# Minibinder design review: a viral metagenome globin domain

The target was a globin family profile domain-containing protein from a viral metagenome, possibly a single domain of it.

Target sequence: MSALGAFNTQLIRFFEELVETYPEERDIKLGLEGLQATKKINPKLILDMFYEHVYHDLHDAIANEDEQAVIAFAKSKINSQFNEMSSALLIFDKHWSSMNDSNQKSIWNYLKVLCALCNRARTARLGA

Starting binder sequence: NHMEKSEFLVFSLFYYFFAPLMEPLIYQYGDEELLEKYERIMEEGGGKLSREEFRELLREILEEAEEEVAENN

All structures and outcomes described here were predicted computationally, and none was tested experimentally.

## Binder Phe8 and helix 3

F8I, in helix 1, scored about level with the starting design, which was kept. Binder Phe8 had rested against target Leu89 and Phe92, while the smaller isoleucine held on to Phe92 alone. An aliphatic side chain seemed an adequate substitute for the ring.

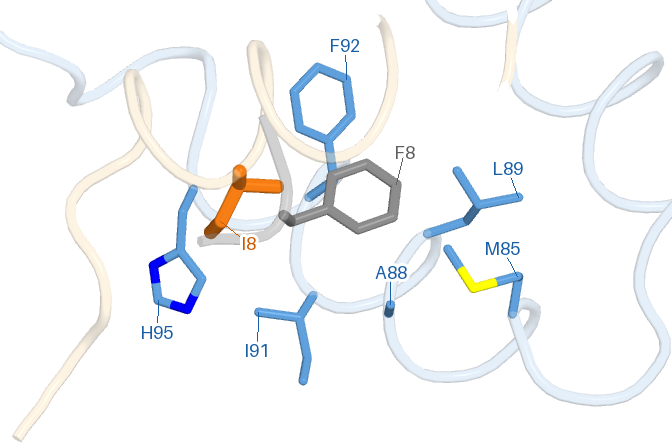
F8I, with the old side chain in gray, the new one in orange, and target residues including Leu89 and Phe92 in blue. In every panel, a dashed line is a polar contact in that particular model; only those that persist from model to model count as bonds in the text.

R51K, in helix 3, left the modelled interaction essentially unchanged and was not adopted. Lysine gave up the arginine's salt bridge to target Asp27, but kept the backbone hydrogen bond to target Glu84 and settled against that residue. This suggested that the bridge contributed little.

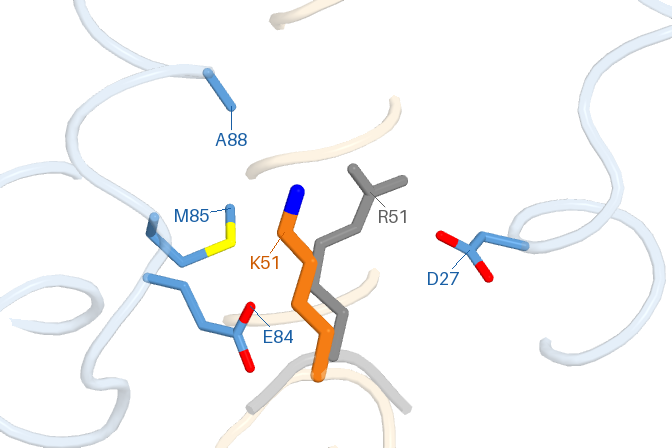
R51K beside target Asp27, Glu84 and Met85.

The A65L mutant was predicted to bind more tightly and became the best design so far. Further along helix 3, the alanine had touched target Ile41, whereas leucine lay against target Ala37. Binder Tyr29 also gained a hydrogen bond to target Asn42, and binder Arg51 a salt bridge to target Glu25, though some packing was lost elsewhere. Leucine may have helped by covering more of the surface around the target's small alanine.

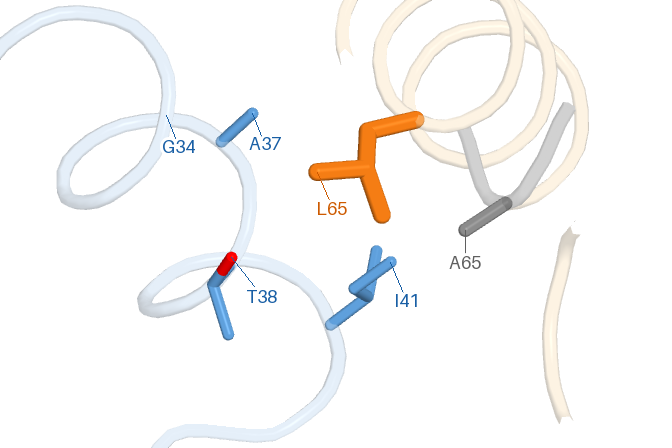
A65L facing target Ala37, Thr38 and Ile41.

## Binder helix 1 and the loop before it

With L9N, the modelled interface deteriorated relative to the A65L design. Binder Leu9, in helix 1, had packed against target Val70, but asparagine only grazed target Phe92 and His95. The binder shifted on the target, and its Arg51 lost the bridge to target Glu25. A polar amide was probably a poor fit here, since it would shed water without finding good hydrogen-bond partners.

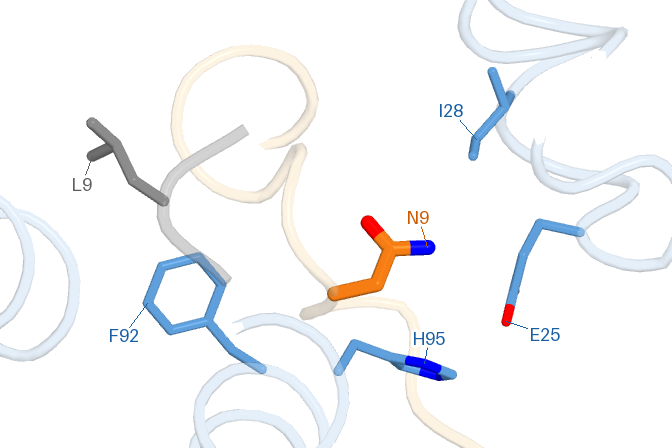
L9N near target Phe92 and His95, with the old binder overlaid on the new pose.

S12D scored below the best design so far. The serine, a turn further along helix 1, had made only light contact with target Ala74 and Ile78. Aspartate pressed against that isoleucine, while binder Phe14 lost target Gly31 and binder Arg51 lost its bridge to target Glu25. The closer contact likely could not repay the cost of placing a charge against a nonpolar surface.

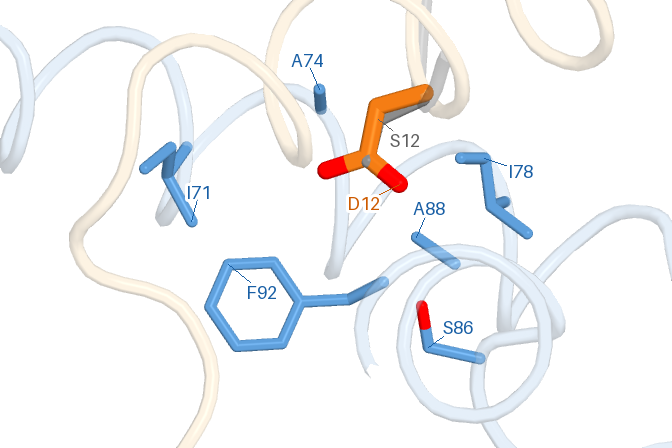
S12D among target Ile71, Ala74 and Ile78.

Weaker binding was predicted for L9W. Tryptophan exchanged the leucine's contact with target Val70 for target Trp96 and Ile107. Nearby, binder Phe14 came away from target Phe15, and binder Tyr15 stopped packing against target Asp27. The bulky ring may have disturbed its neighbours, which together with L9N suggested that both size and hydrophobicity mattered at this position.

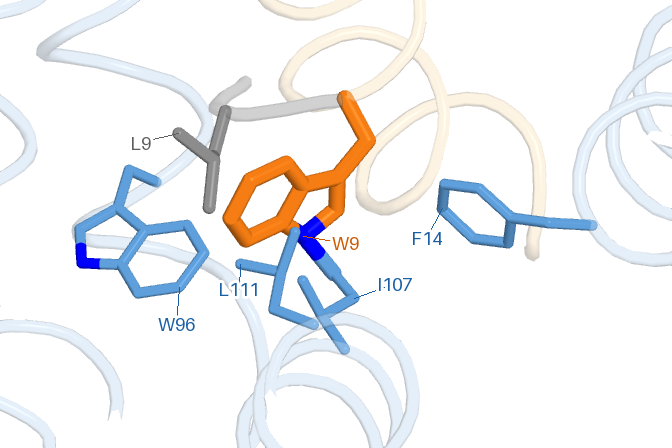
L9W near target Trp96 and Ile107, with the old binder overlaid on the new pose.

F8V made little difference to predicted binding, so A65L remained the only mutation carried forward. In that design, binder Phe8 reached target Ile71, Lys75, Leu89 and Phe92, while valine merely brushed target Ile71 and Phe92. New contacts elsewhere, such as binder Tyr16 with target Ile78, may have compensated. As with F8I, the ring appeared dispensable.

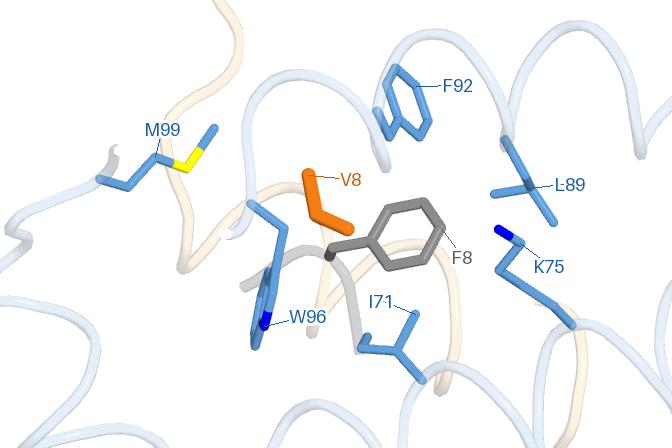
F8V beside target Ile71, Lys75, Leu89 and Phe92.

P24A made the modelled interaction far stronger, and this mutant became the best design so far. Proline and alanine both lay against target Leu45, so the local contacts did not explain the gain. At the other end of helix 1, binder Ser6 gained a hydrogen bond to target Tyr22 and contacts with target Asn103 and Ile107. Proline lacks the backbone NH needed for helical hydrogen bonding, and alanine plausibly let the whole helix seat better.

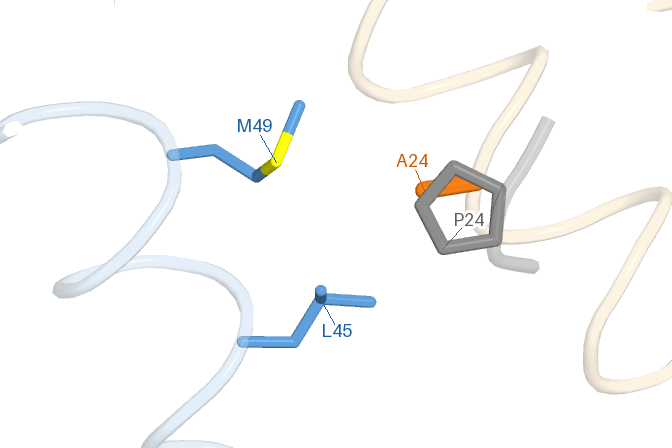
P24A next to target Leu45 and Met49.

E4S scored on a par with the A65L/P24A design and was left out. It removed a negative charge from the loop before helix 1, close to target Asp101, and left a serine that skimmed target Met99. However, binder Lys5 lost its contact with that aspartate, and binder Ser6 lost its hydrogen bonds to it. These losses may have cancelled any relief from repulsion.

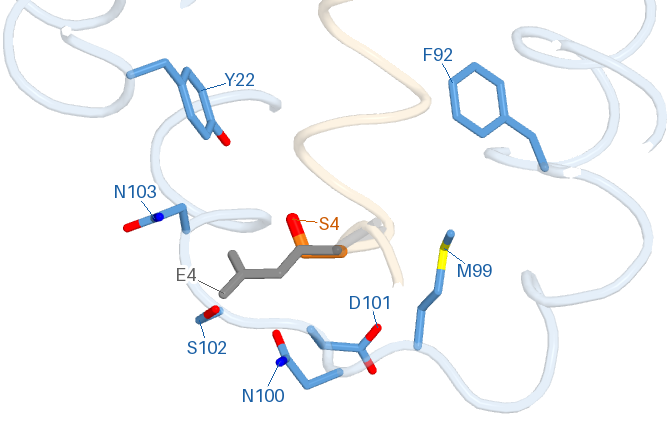
E4S near target Met99, Asn100 and Asp101.

The L13A mutant was predicted to bind more weakly. Binder Leu13 had extended from helix 1 to target Val70 and Leu111, while alanine scarcely reached target Ala74. The binder moved, and its Lys5 lost contact with target Trp96 and Asp101. The leucine probably served as a hydrophobic anchor that a methyl group was too short to replace.

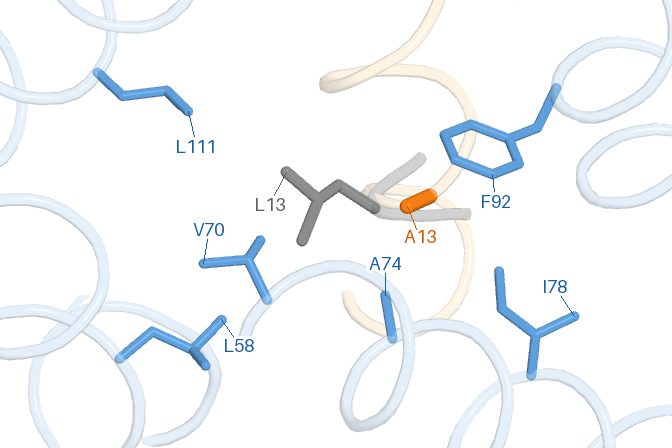
L13A among target Val70, Ala74 and Leu111.

## Target Glu25 to Gly34 and the Phe82 loop

Predicted binding held steady with F11I/R51V, and neither mutation was kept. In helix 1, isoleucine retained the phenylalanine's contact with target Glu25 but lost target Ile28. In helix 3, valine gave up the arginine's bridge to target Asp27 and its contact with target Met85, while that helix gained contacts with target Leu30 and Gly34. The two effects could not be separated, but the result agreed with R51K in suggesting that the bridge was optional.

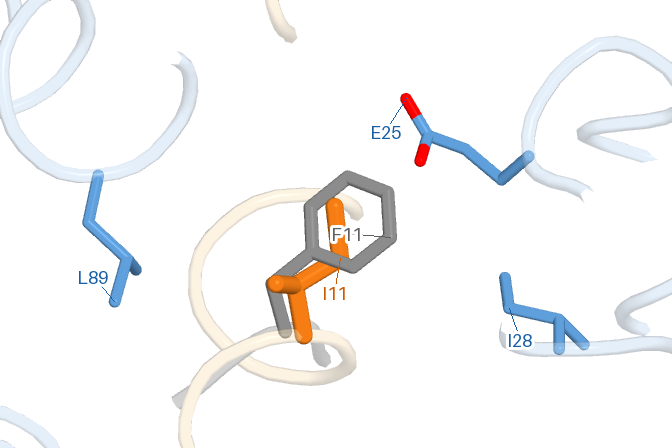
F11I beside target Glu25, Ile28 and Leu89.

K48R neither strengthened nor weakened the modelled interaction appreciably, so lysine stayed. From this binder loop, both residues hydrogen-bonded to the backbone of target Asn79 and lay along target Ser80 through Asn83. Either long, positively charged side chain seemed able to fill the role.

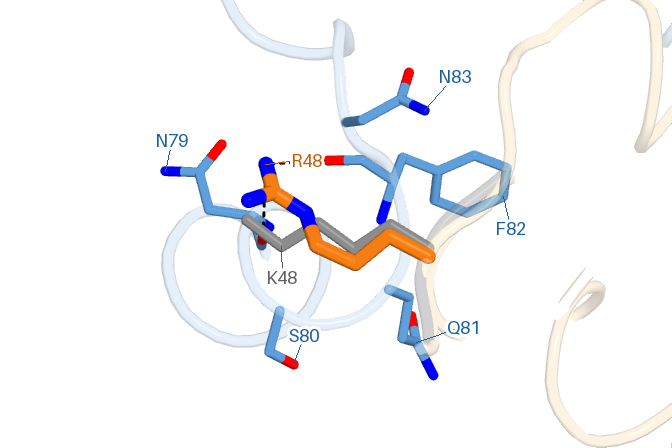
K48R alongside target Asn79 through Asn83.

The modelled interface improved with L62V, which joined A65L/P24A in the best design so far. Leucine had contacted target Glu33 from helix 3. Valine kept that contact and added target Gly34, while binder Arg59 came to rest on target Leu30. Because glycine has no side chain, a shorter residue opposite it may have let the two helices fit more closely.

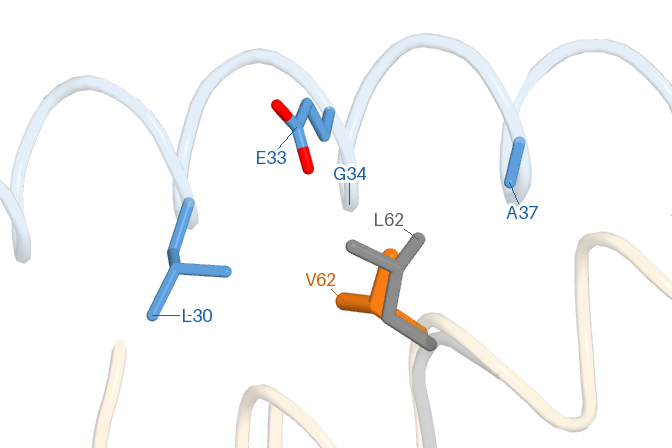
L62V facing target Leu30, Glu33 and Gly34.

## Target Ile41 and the middle of binder helix 1

Y29Q/E68V scored much the same as the best design so far and was set aside. In helix 1, binder Tyr29 had touched target Ile41 and hydrogen-bonded to target Asn42. Glutamine found no lasting partner, although binder Gln28 picked up a contact with that asparagine. In helix 3, valine met target Ile41 as the glutamate had, and binder Leu65 lost target Ala37. The mutations could each have been neutral or could have offset one another.

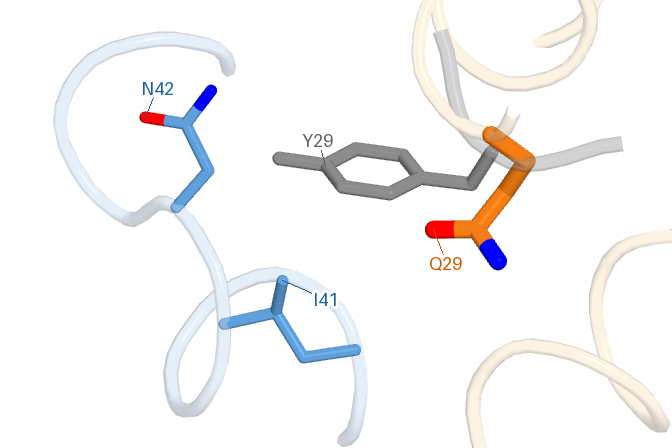
Y29Q near target Ile41 and Asn42.

Tighter binding was predicted for Y16V/E68I, and both mutations were carried forward. Binder Tyr16 had hydrogen-bonded to the backbone of target His53 and packed against target His53, Phe73 and Lys77. Valine instead sat on target Ala74, and neighbouring binder Phe17 gained target Leu11 and Leu35. Binder Ile68 kept the contact with target Ile41. The smaller valine may have let helix 1 settle closer, and isoleucine may have suited a nonpolar partner better than glutamate, but neither mutation was tested alone.

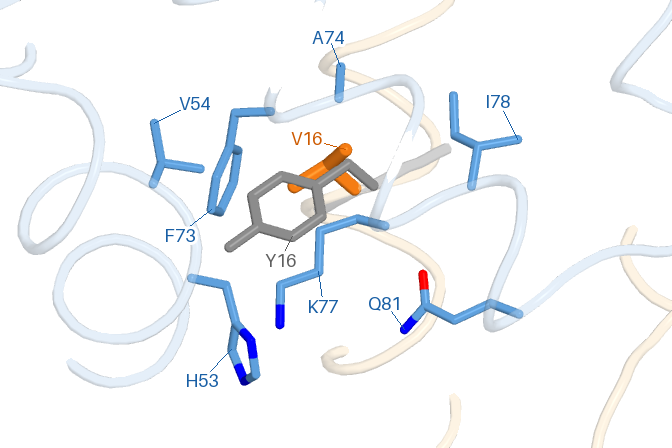
Y16V among target His53, Phe73, Ala74 and Lys77.

F14D weakened the modelled interaction and was not kept. Binder Phe14 had spread from helix 1 across target Phe15, Asp27, Ile28 and Gly31, whereas aspartate made only glancing contacts there. Binder Leu13 also lost target Val70. The likely causes were the missing aromatic surface and a new negative charge near target Asp27.

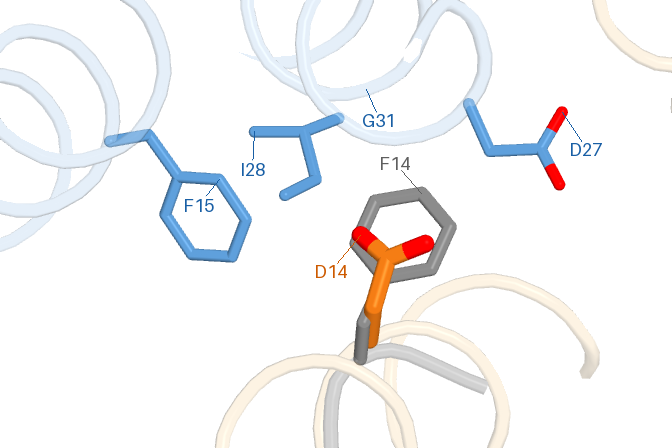
F14D beside target Phe15, Asp27, Ile28 and Gly31.

## The whole interface

The best design overall was Y16V/P24A/L62V/A65L/E68I. It scored far above the starting design, and its interface was predicted with confidence.

Final binder sequence: NHMEKSEFLVFSLFYVFFAPLMEALIYQYGDEELLEKYERIMEEGGGKLSREEFRELLREIVEELEEIVAENN

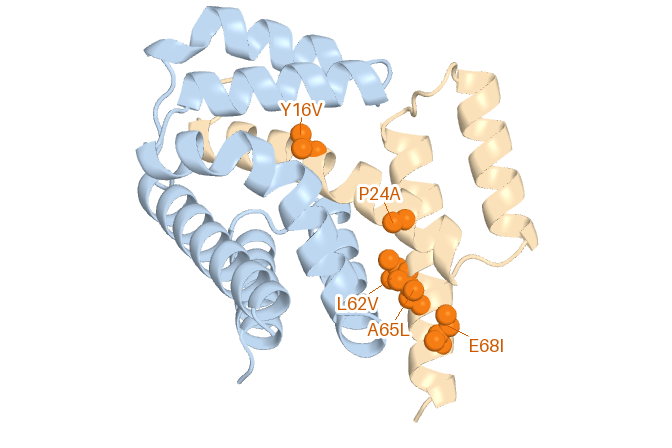
The final complex, with the target in pale blue, the binder in pale orange, and side chains that differ from the start as orange spheres.

The predictions favored a hydrophobic face on binder helix 1, with medium-sized aliphatic residues at positions 9 and 13 against target Val70, and a large nonpolar ring at position 14 against target Phe15 and Ile28. Alanine was strongly preferred to proline at binder position 24. On helix 3, they favored a compact valine at 62 opposite target Gly34 and a larger leucine at 65 over target Ala37. Binder Val16 and Ile68 were supported only as a pair.

Binder Tyr15, Phe17, Phe18 and Leu21 also lined the modelled interface, and binder Leu49 paired its backbone with target Gln81 and Asn83, but none of these was mutated. Binder positions 4, 8, 11, 29, 48 and 51 tolerated the substitutions tried, with 11 and 29 tested only in double mutants.

The changes the predictions disfavored all lay in the core of binder helix 1: a polar or very bulky residue at 9, a much shorter side chain at 13, and a negative charge at 12 or 14.